# Nanobody design against a Niabella M15 metallopeptidase

Target, an M15 family metallopeptidase from Niabella: MTDNEVLAIYGSPGNTNNFTQILAPFPLVIAWDKNVLVQKLTCHKKIAQPLLNVLKDLLSTYGKKRLRELHIDYYGGLYNLRKMRGSATRWSRHSWAIAIDLDPERNLLREDHTTARFARSEYKPMIDIFYRHGFVGYGPEQDYDWMHFEIGI

Starting nanobody, numbered sequentially along the chain: QVQLVESGGGLVQPGGSLRLSCAASGFIIKNYFASWVRQAPGEGFEWVSSINRRGTTYDGDSAKGRFTTSRDDAKNTLYLQMSNLQPEDTGVYYCATRQFLKGGRSESSWGQGTQVTVSS

Folding the sequences together gives this model.
């Protein structure tokens, strides 16, 4: 989605009246503080059910043990009101709480398919699960920022 | 000049079928991520289905088992085959393409939409 489409569909960035909490069906590890778990996630109301469905399908497809082994349960953030890196005018999609980052340590911003973990074949089911629920990944679409998944509409 | 034009909408009885078309001009549609999106009166947009550049299709809950998305590269046209239509499928159906650019940027094109009305 373009920034104008995001504004039209999801409203203003940072408007917490548009947010809700979902309860993930498994705890996620905070990627920057691995002793901390989170299970309540703040997201835009309009993506709450699709995101919950992604998380449920991830659990049923991999199981808790395999999710941990693959670092799919490593939470890199969802809501964060900020500008895009290198821009004074464009809001990050995280500002609308419509994007989730997973396992940033192994999927650094500028990594392409030759180094990013999520480009490996064992992650194709995870990527397909996101796409089945209306999300898109920057990795599959741009070969960059493989941690980032956002609502596709 | 980039343009998307939807057609094939109309009035149909419950249980009926329609085939929507989205003709692209000014660009090659297979090089873009493409989606069908609908909007019921007074409602927000609902994602229906998508097709990626490699031809893989993804169906939303409303489309699963009933709608089929396809692309004819020779005609530069995206299709939505709808079957077993119900009144809750009533709305304006849009096709949209998205070009992903570096740095998390994207550009998109939308058609004008085609009206689908399902009623007795």
């Amino acid at each position: 989605m373009t920034d104008n489409e995001v504004l039209a569909i999801y409203g203003s960035p940072g408007n917490t009246n548009n947010f809700t909490q979902i309860l993930a069906p498994f705890p996620l590890v905070i990627a920057w503080d691995k002793n901390v778990l989170v299970q309540k996630l703040t997201c835009h109301k309009k993506i709450a059910q699709p995101l919950l469905n992604v998380l449920k399908d991830l659990l049923s497809t991999y199981g808790k043990k395999r999710l941990r082994e693959l670092h799919i349960d490593y939470y890199g953030g969802l809501y964060n009101l900020r500008k895009m890196r290198g821009s004074a005018t464009r809001w990050s999609r995280h500002s609308w709480a419509i994007a989730i980052d997973l396992d940033p340590e192994r999927n650094l911003l500028r990594e392409d398919h030759t180094t990013a973990r999520f480009a490996r074949s064992e992650y194709k089911p995870m990527i397909d699960i996101f796409y089945r629920h209306g999300f898109v990944g920057y990795g599959p679409e741009q070969d960059y920022d493989w941690m980032h998944f956002e609502i596709g509409i | 000049q980039v343009q998307l034009v939807e057609s094939g909408g109309g009035l149909v009885q419950p249980g009926g079928s329609l085939r929507l078309s989205c003709a692209a001009s000014g660009f090659i549609i297979k090089n873009y991520f493409a989606s069908w999106v609908r909007q019921a009166p007074g409602e927000g947009f609902e994602w229906v289905s998508s097709i990626n550049r490699r031809g893989t299709t993804y169906d939303g809950d409303s489309a699963k088992g009933r709608f089929t998305t396809s692309r004819d590269d020779a005609k530069n046209t995206l299709y939505l085959q709808m079957s077993n239509l119900q009144p809750e499928d009533t709305g304006v159906y849009y096709c949209a393409t998205r070009q992903f650019l570096k740095g998390g940027r994207s550009e998109s094109s939308w058609g004008q939409g085609t009206q689908v009305t399902v009623s007795s």

All structures and binding outcomes here were predicted by computation, not measured.

## The CDR3 loop and its neighbors

The first variant was Gly104→Gln + Arg105→Leu + Glu107→Asp. Gly104 had a backbone hydrogen bond to target Gln142, Arg105 lay against the like-charged target Arg90, and Glu107 grazed target Thr2. It came out ahead in the prediction and became the reference. Gln104 kept the backbone bond, Leu105 packed against target Met84 and Arg90, and Asp107 formed a salt bridge with Arg90. Trading repulsion for attraction probably helped, though no change was tested alone.

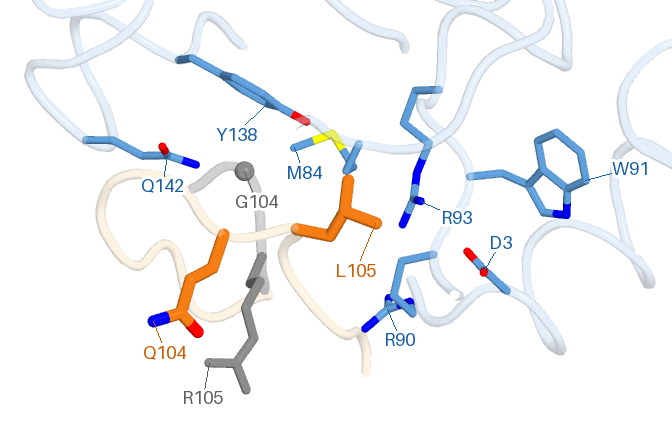
Arg105→Leu and Gly104→Gln near target Met84, Arg90 and Gln142, with old side chains gray, new ones orange and target residues blue. Each close-up shows one of several predicted models, with close polar atoms joined by dashes; the text follows the consensus of the predictions, so the two can differ.

Phe33→Arg + Phe100→Leu + Ser106→Tyr replaced two rings that shared target Val136 and Glu141, and a serine whose backbone bonded to target Arg93. The variant ranked far worse, with no reliable binding pose. Losing both aromatic contacts was a plausible cause, as was the added bulk at 106.

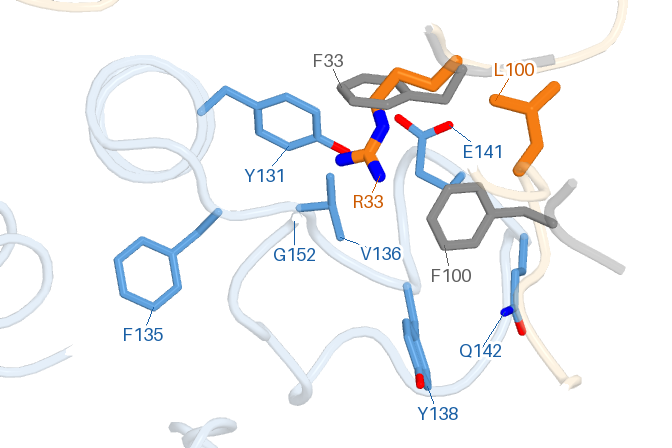
Phe100→Leu and Phe33→Arg, overlaid on the reference pose, near target Tyr131, Val136 and Glu141.

In Arg53→Gly + Ser108→Leu, the CDR2 arginine had held target Glu141 by a salt bridge and a hydrogen bond to its backbone, while Ser108 had bonded to the backbone of target Met1. This fell far behind in the prediction. Gly53 made no lasting contact and Leu108 only packed against Met1, so the lost polar links at either site could have been responsible.

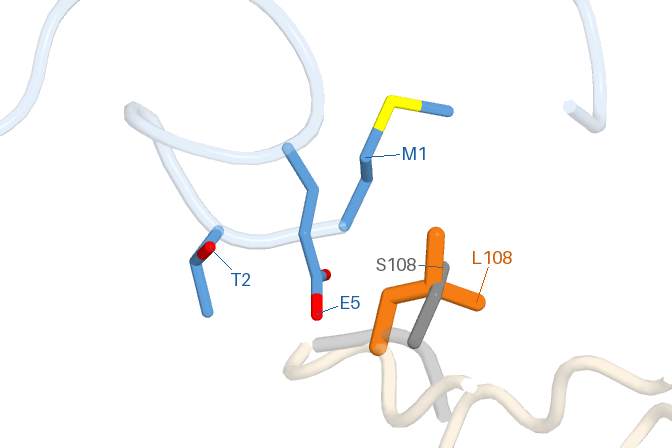
Ser108→Leu beside target Met1, Thr2 and Glu5.

Leu105→Ile changed only the residue resting on target Met84 and Arg90. It ranked better and became the reference. Ile105 had the same partners, and binder Phe33 lost its contact with target Glu141, so the contacts did not explain the gain. The β-branched side chain may have steadied the loop.

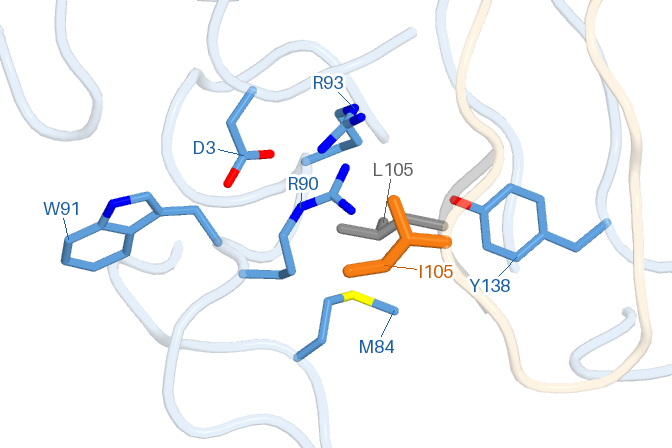
Leu105→Ile near target Met84, Arg90 and Trp91.

Tyr58→Leu + Leu101→Ala + Ile105→Tyr altered the packing of Tyr58 against target Tyr131 and Arg132, the faint contact of Leu101 with target Gln142, and the Ile105 site. The prediction placed it far behind, without a dependable pose. Removing a ring at 58 or crowding one in at 105 might have spoiled the fit.

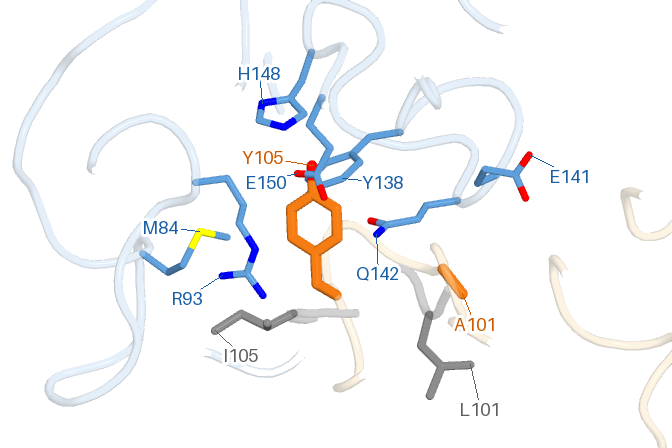
Ile105→Tyr and Leu101→Ala, overlaid on the reference pose, near target Met84, Tyr138 and Gln142.

Leu101→Gly + Ser108→Leu involved the same light contact with target Gln142 and the serine's bond to target Met1. It ranked far worse, and its pose was uncertain. Leu108 had now appeared in two poor variants, though never alone, and glycine could also have loosened CDR3.

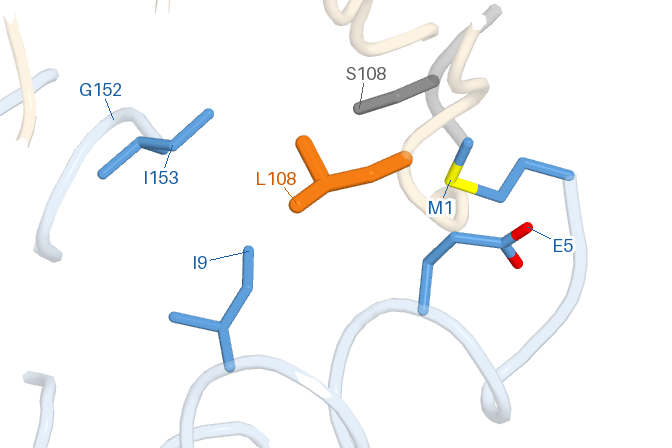
Ser108→Leu with target Met1, Glu5 and Ile9.

Before Phe33→Tyr + Lys102→Gly + Ile105→Leu, Phe33 rested on target Tyr131 and Val136, Lys102 on target Tyr144, and Ile105 on target Met84 and Arg90. The variant came out far behind, with no convincing predicted complex. Since an earlier reference had carried Leu105, suspicion fell mainly on the added hydroxyl at 33 or the missing side chain at 102.

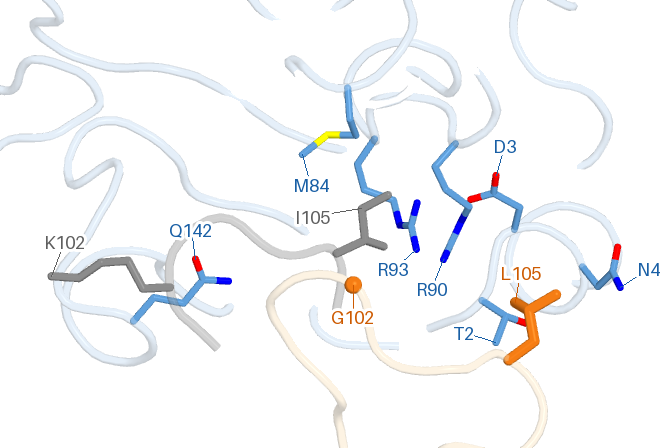
Ile105→Leu and Lys102→Gly, overlaid on the reference pose, with target Met84, Arg90 and Gln142.

Arg98→Glu + Ile105→Leu paired the same return to leucine with a charge reversal. Arg98 had formed a salt bridge with target Glu150 and a hydrogen bond to the backbone of target Gly152. The result ranked far worse and had no trustworthy pose. Only Glu98 separated it from the earlier Leu105 reference, pointing to that change and probably to repulsion from Glu150.

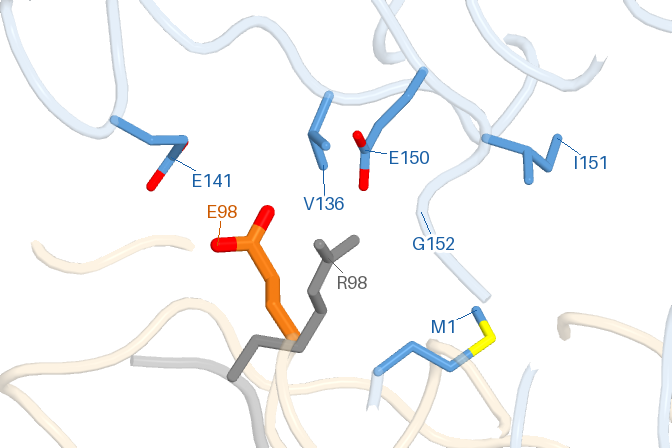
Arg98→Glu, overlaid on the reference pose, near target Glu150, Ile151 and Gly152.

## Contacts around target Glu141, Gln142 and Ile153

Phe100→Gln + Gly103→Asn replaced the ring lying across target Val136, Tyr138, Glu141 and Gln142, and a glycine whose backbone bonded to Gln142. It finished far behind in the prediction, with its placement unresolved. Glutamine may have been a poor substitute for a flat hydrophobic surface, or the loop may have needed glycine's backbone freedom.

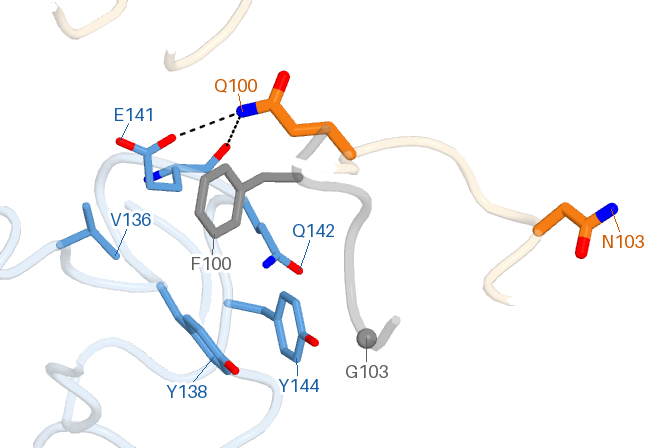
Phe100→Gln and Gly103→Asn with target Val136, Tyr138, Glu141 and Gln142.

Ser35→Leu + Arg53→Gln + Asp59→Ile changed the arginine paired with target Glu141, along with Ser35 and Asp59, which only brushed target Ile153 and Arg132, respectively. This ranked far worse, and no reliable pose emerged. Neutral glutamine could not supply a salt bridge, a likely cost, although the two hydrophobic changes may have contributed.

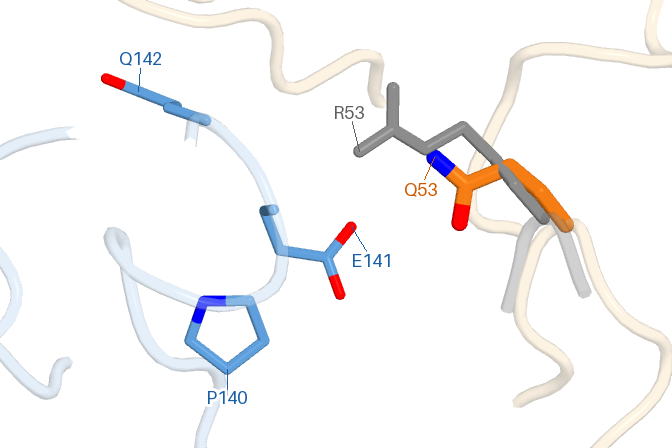
Arg53→Gln, overlaid on the reference pose, beside target Pro140, Glu141 and Gln142.

Leu101→Tyr + Gly103→Phe put rings where the leucine had skimmed target Gln142 and the glycine backbone had bonded to it. The prediction put the variant far behind and left its pose in doubt. Two bulky groups may have distorted this stretch of CDR3.

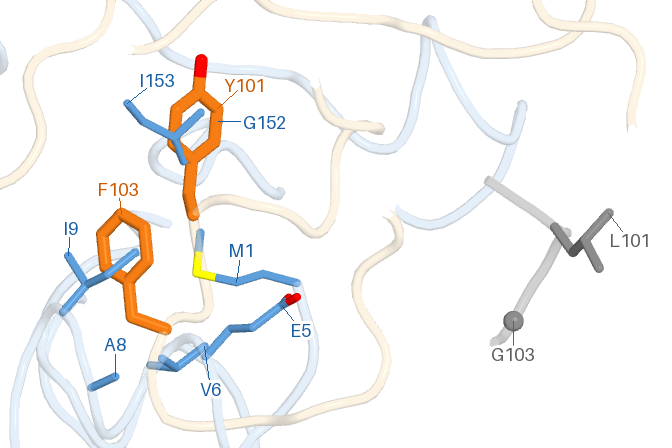
Leu101→Tyr and Gly103→Phe, overlaid on the reference pose, with target Met1, Ile9 and Ile153.

Ser35→Phe enlarged a CDR1 residue at the edge of contact with target Ile153. It ranked about level with the reference and was not kept. Phe35 packed against Ile153, and binder Tyr58 gained a hydrogen bond to target Asp128. The site apparently had room for a ring, but extra contact brought no predicted benefit.

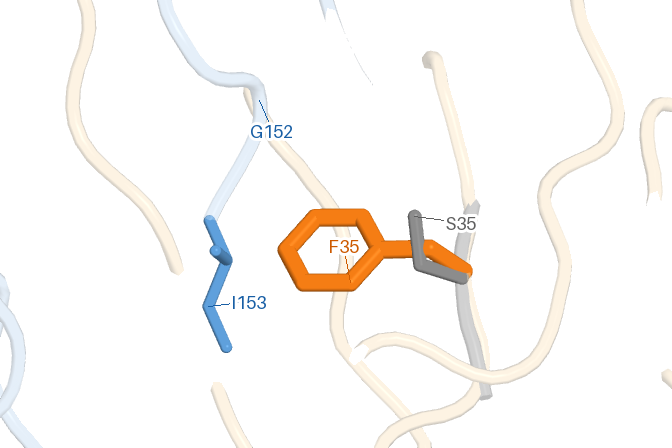
Ser35→Phe beside target Gly152 and Ile153.

## The target's two termini and the Glu141 patch

In Asn52→Thr + Arg98→Lys, Asn52 had scarcely reached target Glu141, while Arg98 had engaged target Glu150 and Gly152. The pair came out ahead in the prediction and became the reference. Thr52 packed against target Tyr131. Lys98 kept the Glu150 salt bridge, bonded to the backbone of target Ile151 and packed against Gly152, despite lying near the positive target Arg93. Binder Phe33 and Arg53 gained packing, while Asp107 lost its salt bridge to target Arg90. A closer fit with the charge at 98 preserved may explain the gain, but neither change could be credited separately.

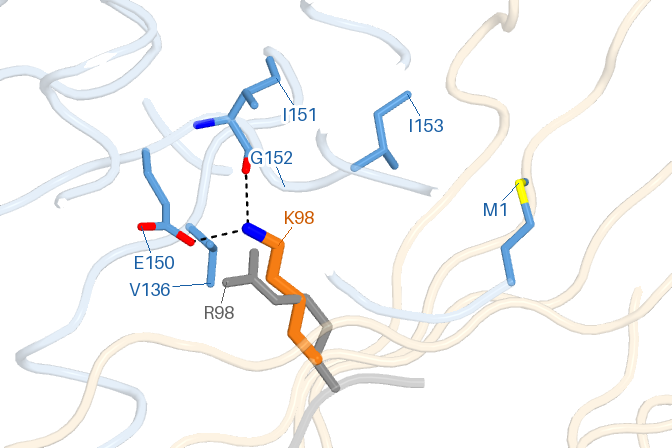
Arg98→Lys near target Glu150, Ile151 and Gly152.

Leu101→Val + Gln104→Glu + Ser108→Ala came next. Leu101 had grazed target Gln142, the Gln104 backbone had bonded to it, and Ser108 now made backbone bonds with target Asp3 and packed against target Val6. The variant ranked far worse. Val101 and binder Lys102 gained backbone bonds to Gln142, but Gly103 and Glu104 lost theirs. Ala108 packed only against target Met1, and the salt bridge from Arg53 to target Glu141 disappeared. The loop seemed to have shifted, disturbing contacts beyond CDR3.

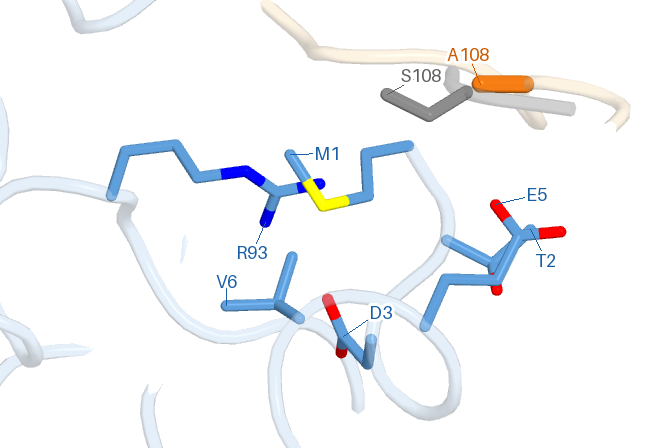
Ser108→Ala near target Met1, Asp3 and Val6.

Asp107→Asn removed a negative charge that sat against the like-charged target Asp3. It came out behind in the prediction. Asn107 packed against target Met1 and bonded to target Arg90, but binder Ser106 lost a hydrogen bond to target Arg93, and Ser108 lost its backbone bonds to Asp3. Those losses apparently outweighed any relief of repulsion.

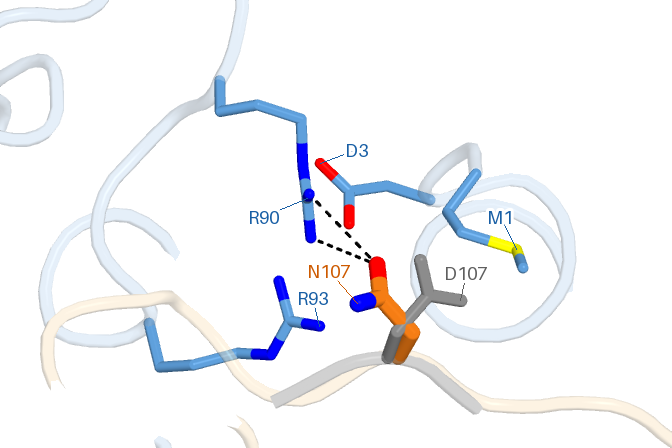
Asp107→Asn among target Met1, Asp3, Arg90 and Arg93.

Ser35→Thr + Arg53→Ser + Leu101→Ile combined two conservative changes, at residues lightly touching target Gly152 and Ile153 or Gln142, with removal of the arginine holding target Glu141. It ranked far worse, lacking a credible pose. The short, neutral Ser53 was the likeliest cause, though it was not isolated.

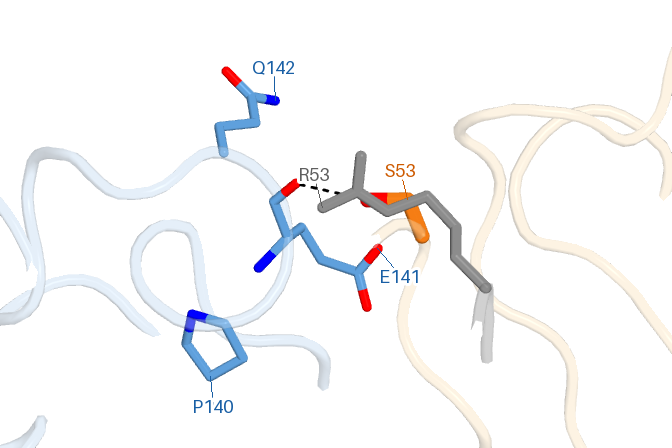
Arg53→Ser, overlaid on the reference pose, beside target Pro140, Glu141 and Gln142.

Arg53→Thr + Phe100→Tyr + Ser109→Met changed that same arginine, the ring spanning target Val136, Tyr138, Glu141 and Gln142, and a serine marginally in contact with target Met1. The prediction left it far behind. Thr53 hardly reached Glu141, Tyr100 lost Val136 and Tyr138, and Met109 added no real contact. Binder Ser106 also lost bonds to target Arg90, Arg93 and Tyr138, suggesting that the hold of both CDR2 and CDR3 had weakened.

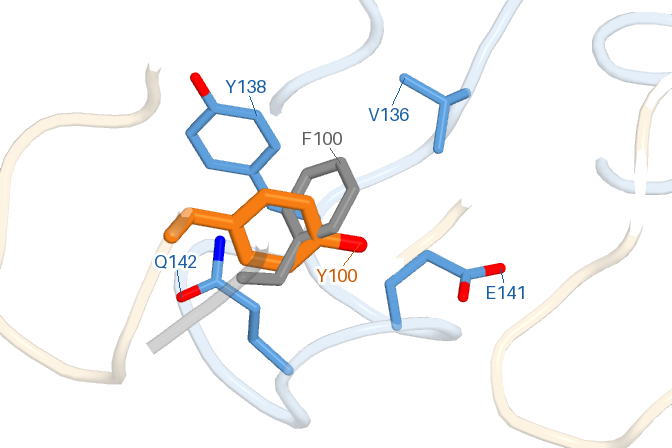
Phe100→Tyr near target Val136, Tyr138, Glu141 and Gln142.

## What the predictions favored

The best design carried Asn52→Thr + Arg98→Lys + Gly104→Gln + Arg105→Ile + Glu107→Asp. It ranked far better than the starting nanobody, with a confidently predicted interface.

Final sequence: QVQLVESGGGLVQPGGSLRLSCAASGFIIKNYFASWVRQAPGEGFEWVSSITRRGTTYDGDSAKGRFTTSRDDAKNTLYLQMSNLQPEDTGVYYCATKQFLKGQISDSSWGQGTQVTVSS

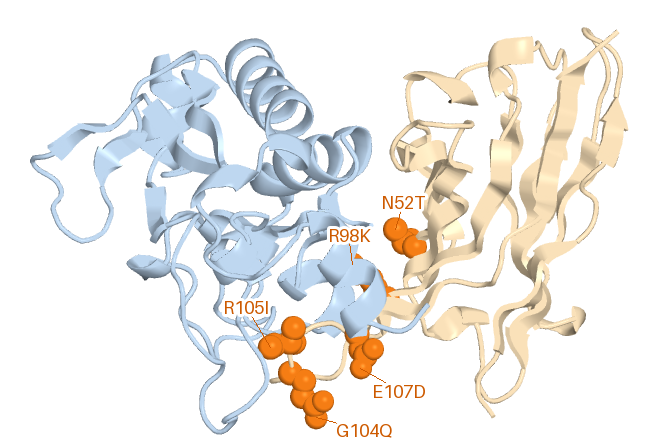
The whole final complex, with the target pale blue, the binder pale orange and side chains that differ from the start as orange spheres.

The predictions favored two positive charges on the binder: Arg53 facing target Glu141, and lysine or arginine at 98 facing target Glu150. Phe33, Tyr58 and Phe100 supplied aromatic packing across target Tyr131, Arg132, Val136 and Tyr138, joined by Thr52. Framework residues Val37, Phe45, Trp47 and Trp110 covered a surface including target Ile9 and Ile153, although they were never varied.

In CDR3, the predictions favored a branched aliphatic residue at 105, preferably isoleucine, against target Met84 and Arg90. They preferred aspartate to asparagine at 107. The best design also kept Gly103, Ser106 and Ser108, whose backbones bonded to target Gln142, Arg93 and Asp3, respectively.

The clearest thing to avoid was a negative charge at 98. Every variant that replaced Arg53, Phe33, Phe100, Leu101, Gly103 or Ser108 also ranked far worse, but always with other changes present, so these positions called for caution without being individually shown to be essential.